# Mutating a nanobody against S-adenosylmethionine decarboxylase

Our starting design was a 115-residue nanobody that sat with its CDR2 loop against helices and neighbouring loops of its target, S-adenosylmethionine decarboxylase from a Paracoccaceae bacterium. Every structure and binding effect described here is a computational prediction, not a measurement.

The target: MHSHILLKATLDASNPLLTNTVFGSSFLIEWIRMNGMNIIGKPVMHKFETQKDCVNKPGGISGIALLCESHVSIHTYPEIQTIYADMFSCKILDKEKNLSFIKRYEPKSMDFDLIFRN

The starting nanobody: QVQLQESGGGLVQAGGSLRLSCAVSGITASKLYTYWYRQAPGKQRELVAIILRKGATAYADSAKGRFTISRDNTKNTVYLQMDNLKPEDTAVYYCNARYGSSQYWGQGTQVTVSS

Predicted complex (target, then binder):
């Protein structure tokens, strides 16, 4: 059985998770660790520059981390103060534990779904 | 008026420790996203550490495991504890804070690590 967390959240415009790859990388690493999992290598992070990269997220970041049979990702959109993140895990994830973790990053609003995949 | 005042820099031997302070006035420090940056001569300013309003932290790779950012709300002060210092940590360290769309900088404090 696999778990899938789907997250959409809005943040304060100055929240570093929207634009800072160091903070984004730390977020992914800590999210993996709090679920008792181990990352393979380091997160792959990209900062989007205005007018050079993908058109819909100037100043935002994207990141992904690999685990053995799992992944975690984030995509941010500073102009609408929004993040999309997911965790696909070979473990059964705890909803309340993961909600508590996300709340430490100070969302203004949050859509959080935990889906079990057989 | 929001002001940031850094202190605690100085000369220290490699392997030593320093604690930098960023005294915040004009606003409660826990309302800020607070950063430590550093800049060595001839180099670009680089991020060292971040603390969110609710206390979540992040560290640059160069600082992880050796530096700790924290906040004391009773003293309205953000700290950077720097342990196991190396000559490459020599730089001017800057406190930076963000509140809404506003950004504030301190004047910087020099840290020099001798071999």
């Amino acid at each position: 059985m696999h778990s899938h967390i789907l997250l959409k959240a809005t943040l304060d415009a100055s929240n570093p998770l929207l634009t800072n790859t160091v903070f984004g990388s730390s977020f992914l690493i800590e999210w993996i660790r709090m679920n008792g999992m181990n990352i393979i290598g380091k997160p792959v992070m990209h900062k989007f520059e205005t007018q050079k990269d993908c058109v819909n997220k100037p100043g935002g970041i994207s990141g992904i981390a690999l685990l053995c049979e799992s992944h975690v990702s984030i995509h941010t959109y500073p102009e609408i103060q929004t993040i999309y993140a997911d965790m696909f895990s070979c473990k059964i994830l705890d909803k309340e534990k993961n909600l508590s973790f996300i709340k430490r990053y100070e969302p203004k609003s949050m859509d959080f779904d935990l889906i079990f995949r057989n | 008026q929001v002001q940031l005042q850094e202190s605690g820099g100085g000369l220290v031997q490699a392997g030593g420790s320093l604690r930098l302070s960023c005294a915040v006035s004009g606003i409660t420090a826990s309302k800020l996203y607070t950063y430590w940056y550093r800049q060595a001569p001839g180099k670009q300013r680089e991020l060292v550490a971040i603390i969110l309003r609710k206390g979540a932290t992040a560290y640059a790779d160069s600082a992880k495991g050796r530096f700790t950012i924290s906040r004391d709300n009773t003293k309205n002060t953000v700290y950077l504890q720097m342990d196991n210092l190396k000559p490459e940590d020599t730089a001017v360290y800057y406190c930076n804070a963000r509140y809404g769309s506003s950004q504030y900088w301190g004047q910087g404090t020099q840290v020099t690590v001798s071999s």

In CDR2, the binder's I50, L52, A56 and A58 covered a largely hydrophobic patch formed by target P16, F23 and Y105, while its R53 and K54 engaged target E106. From CDR1, Y33 and Y35 leaned on target P16. The framework joined in too, with L47 against target V22 and D61 salt-bridged to target K42.

Each mutant was built from, and compared with, the best design so far, which we will call the parent sequence.

## Mutant 1: A58F

We begin in CDR2, where A58F enlarged an alanine resting on target F23. The complex was predicted to bind far less tightly than that of the parent sequence, so alanine stayed. The new ring reached target F23 and Y105, but binder L52 lost Y105 and the framework salt bridge broke. Probably the ring made room for itself at its neighbours' expense.

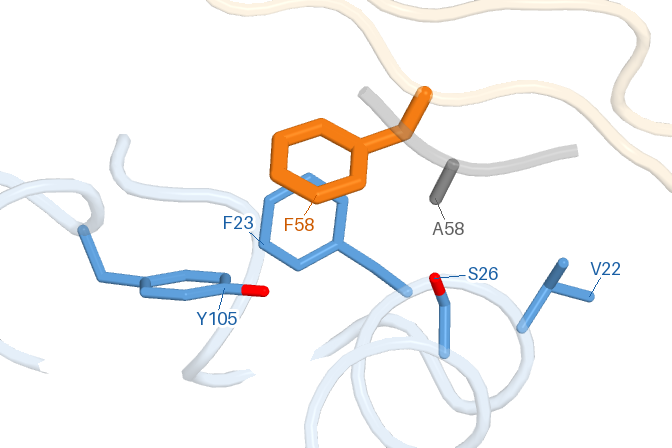
A58F beside target V22, F23, S26 and Y105, with the old side chain gray, the new one orange and target residues blue. In every panel, a dashed line is a polar contact in that particular model; the text goes by what most predictions agree on, which may be fewer bonds.

## Mutant 2: A56P

A56P replaced another CDR2 alanine, this one touching target Y105. Against the target, the mutant was predicted to perform better, and it became the parent sequence. Proline touched both R104 and Y105, and the backbone of binder T57 gained a hydrogen bond to target S26, although binder Y33 lost its bond to target E106. A little more nonpolar bulk seems to have filled available space.

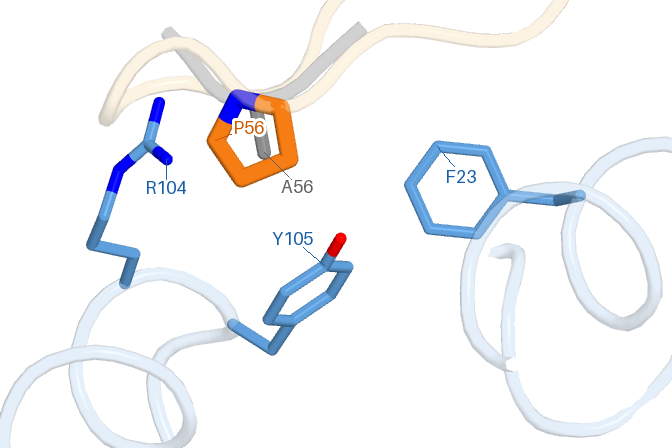
A56P with target F23, R104 and Y105.

## Mutant 3: P56V

P56V then exchanged that proline, lying against target R104 and Y105, for valine. Our calculations indicated that this favored complex formation, and valine was carried forward. It kept both partners and added target F23. Binder Y33 regained its hydrogen bond, while T57 lost its own. The compact, branched side chain plausibly fitted better between the target's aromatic rings.

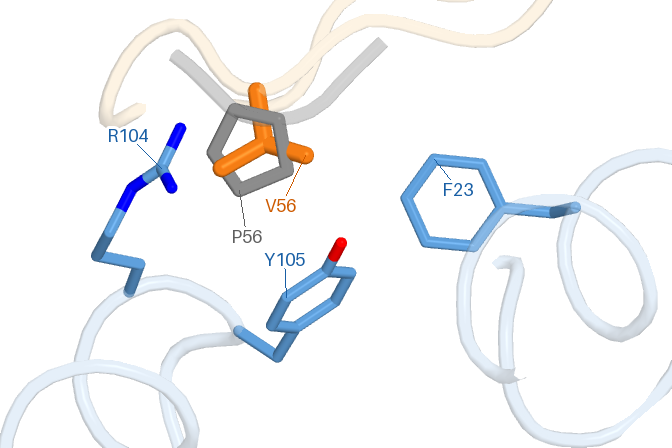
P56V with target F23, R104 and Y105.

## Mutant 4: I50Y

I50Y put tyrosine where a CDR2 isoleucine had nestled against target P16 and F23. Should this mutation be made, the prediction ran, recognition of the target would deteriorate sharply, so it was dropped. Tyrosine touched target N20 and F23 and hydrogen-bonded to the F23 backbone, but left P16. The new bond apparently could not make up for a poorer fit.

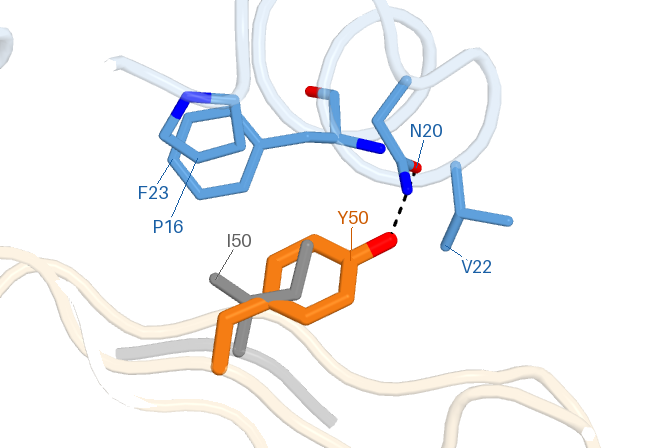
I50Y among target P16, N20, V22 and F23.

## Mutant 5: K54Y

K54Y changed a CDR2 lysine that lay against target E106 and bonded to it through the backbone. Predicted binding was preserved, and the parent sequence stood. Tyrosine made the same contacts, which suggests that the positive charge mattered little. A backbone hydrogen bond, after all, can survive a change of side chain.

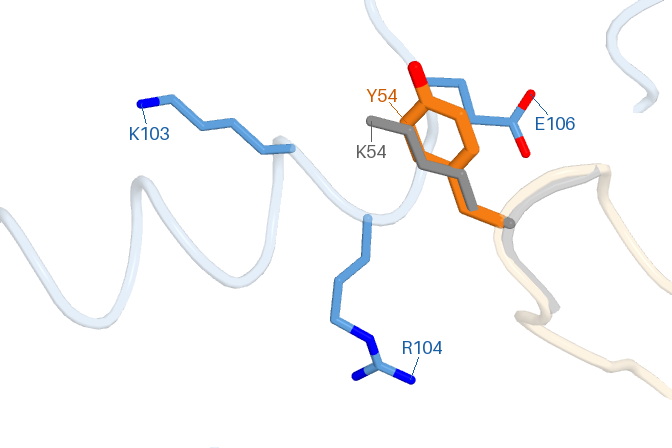
K54Y near target K103, R104 and E106.

## Mutant 6: I50S

Consider I50S, which put a small polar residue in place of the isoleucine on target P16 and F23. Computed affinity was greatly lowered, and isoleucine stayed. Serine still reached F23 but not P16. With both a larger and a smaller replacement faring badly, the likely requirement was isoleucine's hydrophobic shape.

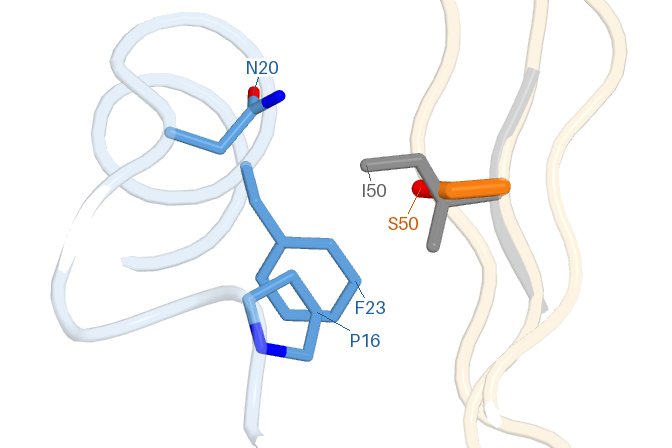
I50S with target P16, N20 and F23.

## Mutant 7: Y33S and Y59V

Here Y33S came with Y59V. In CDR1, Y33 had stretched along target S14, N15 and P16 and hydrogen-bonded to E106, whereas Y59 in CDR2 only grazed target V22. The modelled complex bound far less tightly, and neither mutation was kept. S33 found no lasting contact, and V59 remained marginal. Losing the Y33 side chain is the natural suspect, though the pairing prevents us from proving it.

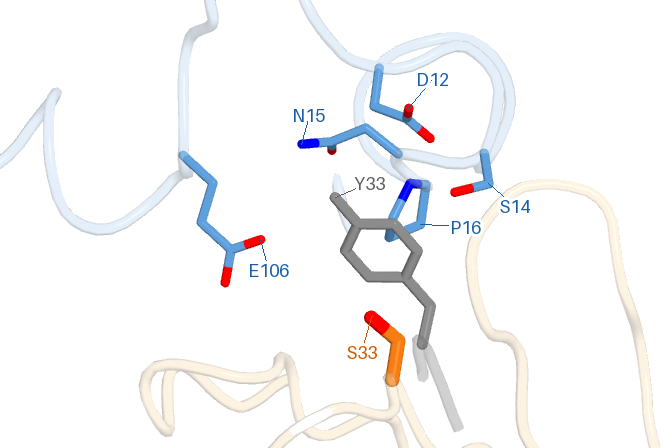
Y33S with target D12, S14, N15, P16 and E106.

## Mutant 8: V56D

V56D introduced a negative charge where valine had met target F23, R104 and Y105. The mutant was predicted to perform far worse than the parent sequence and was set aside. Aspartate formed a salt bridge with R104 but lost both aromatic partners. The charge pair probably repaid neither the lost packing nor the cost of stripping water from a carboxylate.

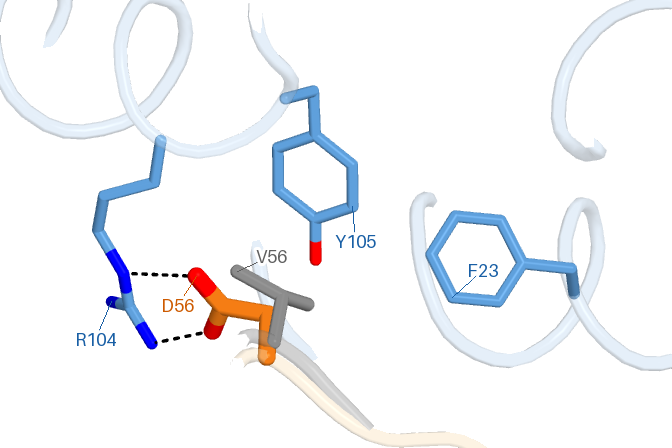
V56D with target F23, R104 and Y105.

## Mutant 9: Y33H and I50L

Y33H and I50L together altered the tyrosine on target S14, N15, P16 and E106 and the isoleucine on target P16 and F23. Our calculations indicated that the pair strongly disfavored complex formation, and it was discarded. The nanobody could not be placed reliably on the target, so we have no contacts to explain the result or divide the blame.

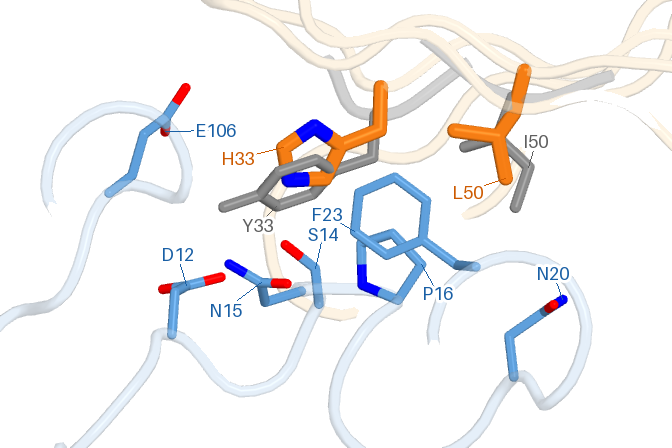
Y33H and I50L with target D12, S14, N15, P16, N20, F23 and E106.

## Mutant 10: V56W

V56W brought the largest side chain to valine's place against target F23, R104 and Y105. Were it made, recognition was expected to deteriorate severely, so valine remained. Tryptophan kept those partners, reached target E30 and hydrogen-bonded to Y105. These contacts do not explain the loss, though the bulky ring may have strained the fit.

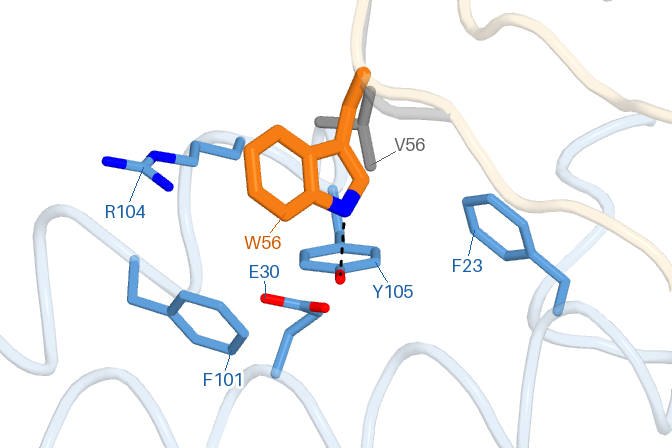
V56W among target F23, E30, F101, R104 and Y105.

## Mutant 11: G100H

We turn to CDR3, where G100H replaced a glycine that just brushed target S14. Modelled binding was essentially preserved, and glycine stayed. Histidine hydrogen-bonded to target D12, and its backbone to S14. Such bonds may simply have replaced equally good ones to water.

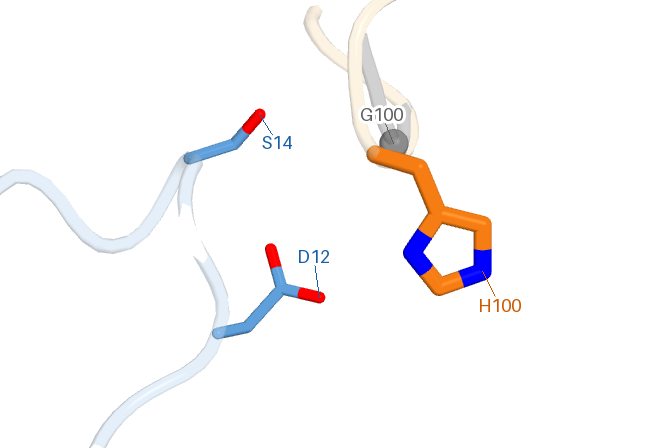
G100H beside target D12 and S14.

## Mutant 12: L52S and S101G

Consider L52S with S101G. The CDR2 leucine had touched target P16, F23, Y105 and E106, while the CDR3 serine had no consistent partner. Predicted affinity was raised, and both mutations entered the parent sequence.

S52 only skimmed target F23, and the G101 backbone hydrogen-bonded to target S14. Binder R53 and K54 lost their backbone bonds to target E106 but gained packing against E106 and R104, respectively. Binder I50 picked up target N20, and binder Y35 eased off target P16. Perhaps a smaller side chain and a more flexible CDR3 let the loops resettle, but neither mutation can be credited alone.

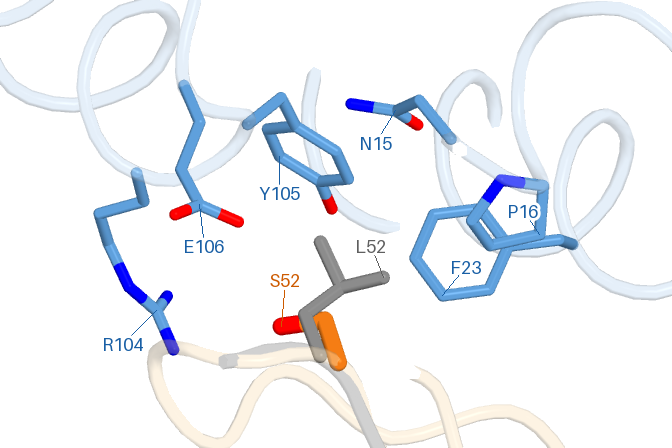
L52S with target N15, P16, F23, R104, Y105 and E106.

## Mutant 13: V56Y

V56Y put tyrosine in place of the valine contacting target F23, R104 and Y105. This complex was computed to bind less tightly, and valine was retained. Tyrosine held on to R104 alone. As with tryptophan, a large aromatic ring seemed ill suited to a site that accommodated valine.

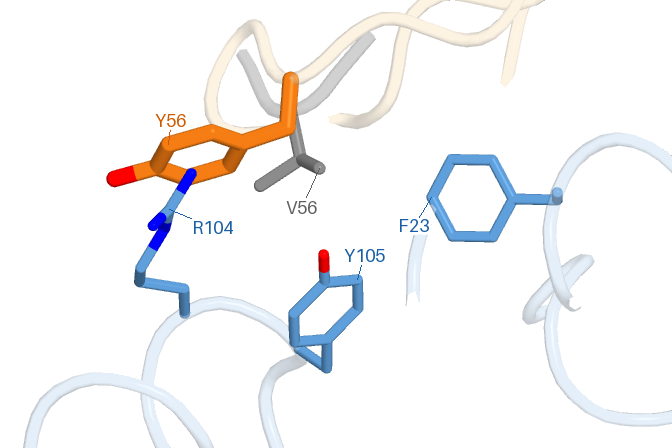
V56Y with target F23, R104 and Y105.

## Mutant 14: Y35F and K54M

Y35F removed the hydroxyl from a CDR1 tyrosine in faint contact with target S14, P16 and N20, and K54M replaced the lysine lying along target R104 and E106. The mutant was predicted to perform on par with the parent sequence and was not adopted. F35 settled on P16, M54 kept lysine's partners, and binder I50 lost target N20. Again the charge at position 54 looked dispensable, although opposing effects could have cancelled.

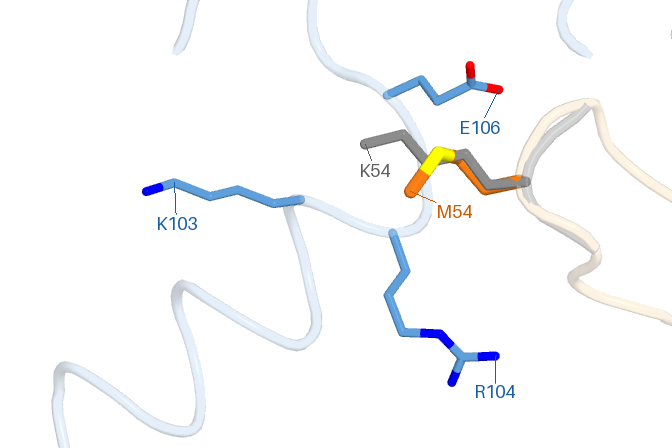
K54M near target K103, R104 and E106.

## Mutant 15: S52D and Y59W

S52D and Y59W changed CDR2 residues that scarcely reached target F23 and V22, respectively. Our calculations indicated that the pair disfavored complex formation, so both were left behind. D52 pressed against F23 and W59 stayed peripheral, while binder Y33 lost its bond to target E106 and binder K54 lost target R104. A charge beside a hydrophobic ring could have been the cause, but the tryptophan cannot be excluded.

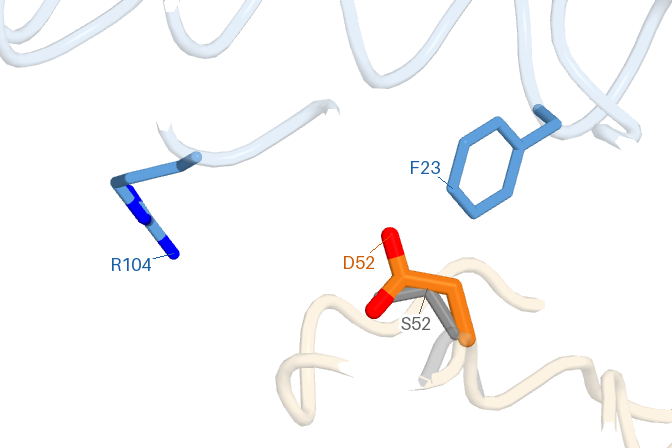
S52D beside target F23 and R104.

## Mutant 16: G100R

G100R placed arginine at the CDR3 glycine that lightly touched target S14. Should it be made, recognition was expected to continue much as before, and the parent sequence was kept. R100 bonded to S14 through its backbone, so the long charged side chain apparently added little.

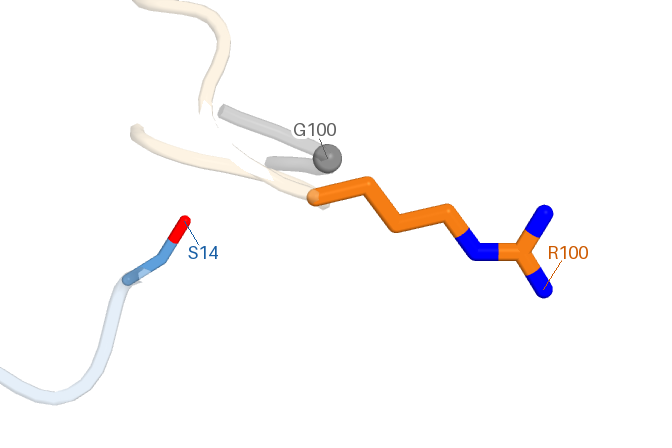
G100R beside target S14.

## Mutant 17: R98K

R98K swapped one positive residue for another at a CDR3 position in only glancing contact with target S14. Computed binding was preserved, and arginine stayed. Lysine was equally peripheral, and although binder I50 lost target N20, position 98 seemed to bear little of the load.

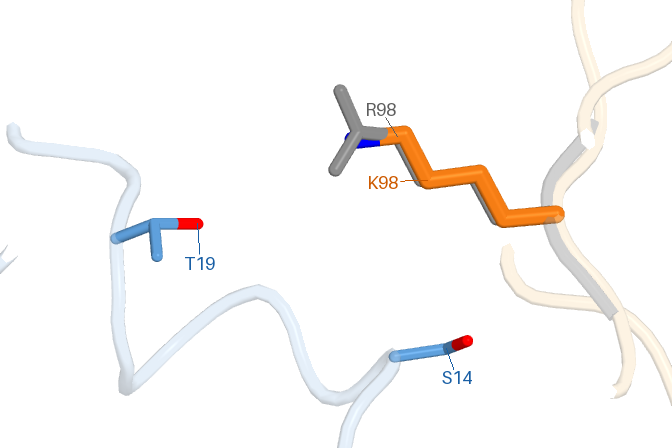
R98K near target S14 and T19.

## Mutant 18: I50F and G100Y

Consider I50F with G100Y, replacing the isoleucine on target N20 and F23 and the glycine grazing target S14. Predicted affinity was greatly lowered, and neither mutation was kept. F50 met target P16 and F23, while Y100 lay against target D12 and bonded to S14 through its backbone. However, binder K54 lost target R104, and binder A58 lost target V22. The earlier single mutants point to position 50 as the likelier cause, though this pair did not isolate it.

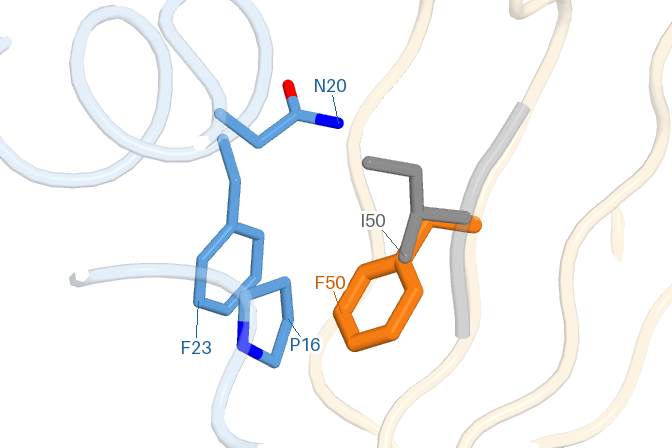
I50F with target P16, N20 and F23.

## What this target wants from a binder

The best design overall was mutant 12, which carried L52S, A56V (by way of proline) and S101G. It was predicted to bind far better than the start, with a confidently modelled interface.

Its sequence: QVQLQESGGGLVQAGGSLRLSCAVSGITASKLYTYWYRQAPGKQRELVAIISRKGVTAYADSAKGRFTISRDNTKNTVYLQMDNLKPEDTAVYYCNARYGGSQYWGQGTQVTVSS

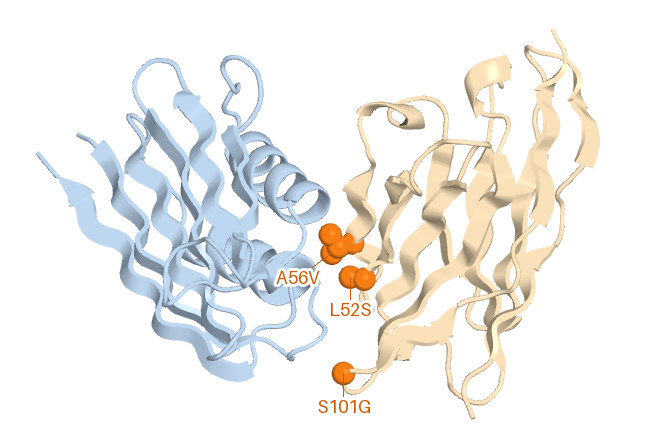
The whole final complex, with the target pale blue, the binder pale orange and the side chains that differ from the start as orange spheres.

The predictions favor closely fitted, nonpolar side chains around target F23: isoleucine at binder position 50, valine at 56 and a small alanine at 58. They also favor keeping binder Y33 along target S14 to P16 and bonded to E106, although that evidence came from paired mutations, as did the preference for serine at 52 with glycine at 101. Around this core, binder R53 and D61 supplied salt bridges to target E106 and K42, and binder L47 covered target V22. Binder positions 35, 54, 98 and 100 tolerated the changes tried without gaining from them.

The predictions argue against aromatic rings at binder positions 50, 56 and 58, serine at 50, and aspartate at 56. On this surface they favor a side chain of suitable size and shape over one that merely adds a hydrogen bond or salt bridge.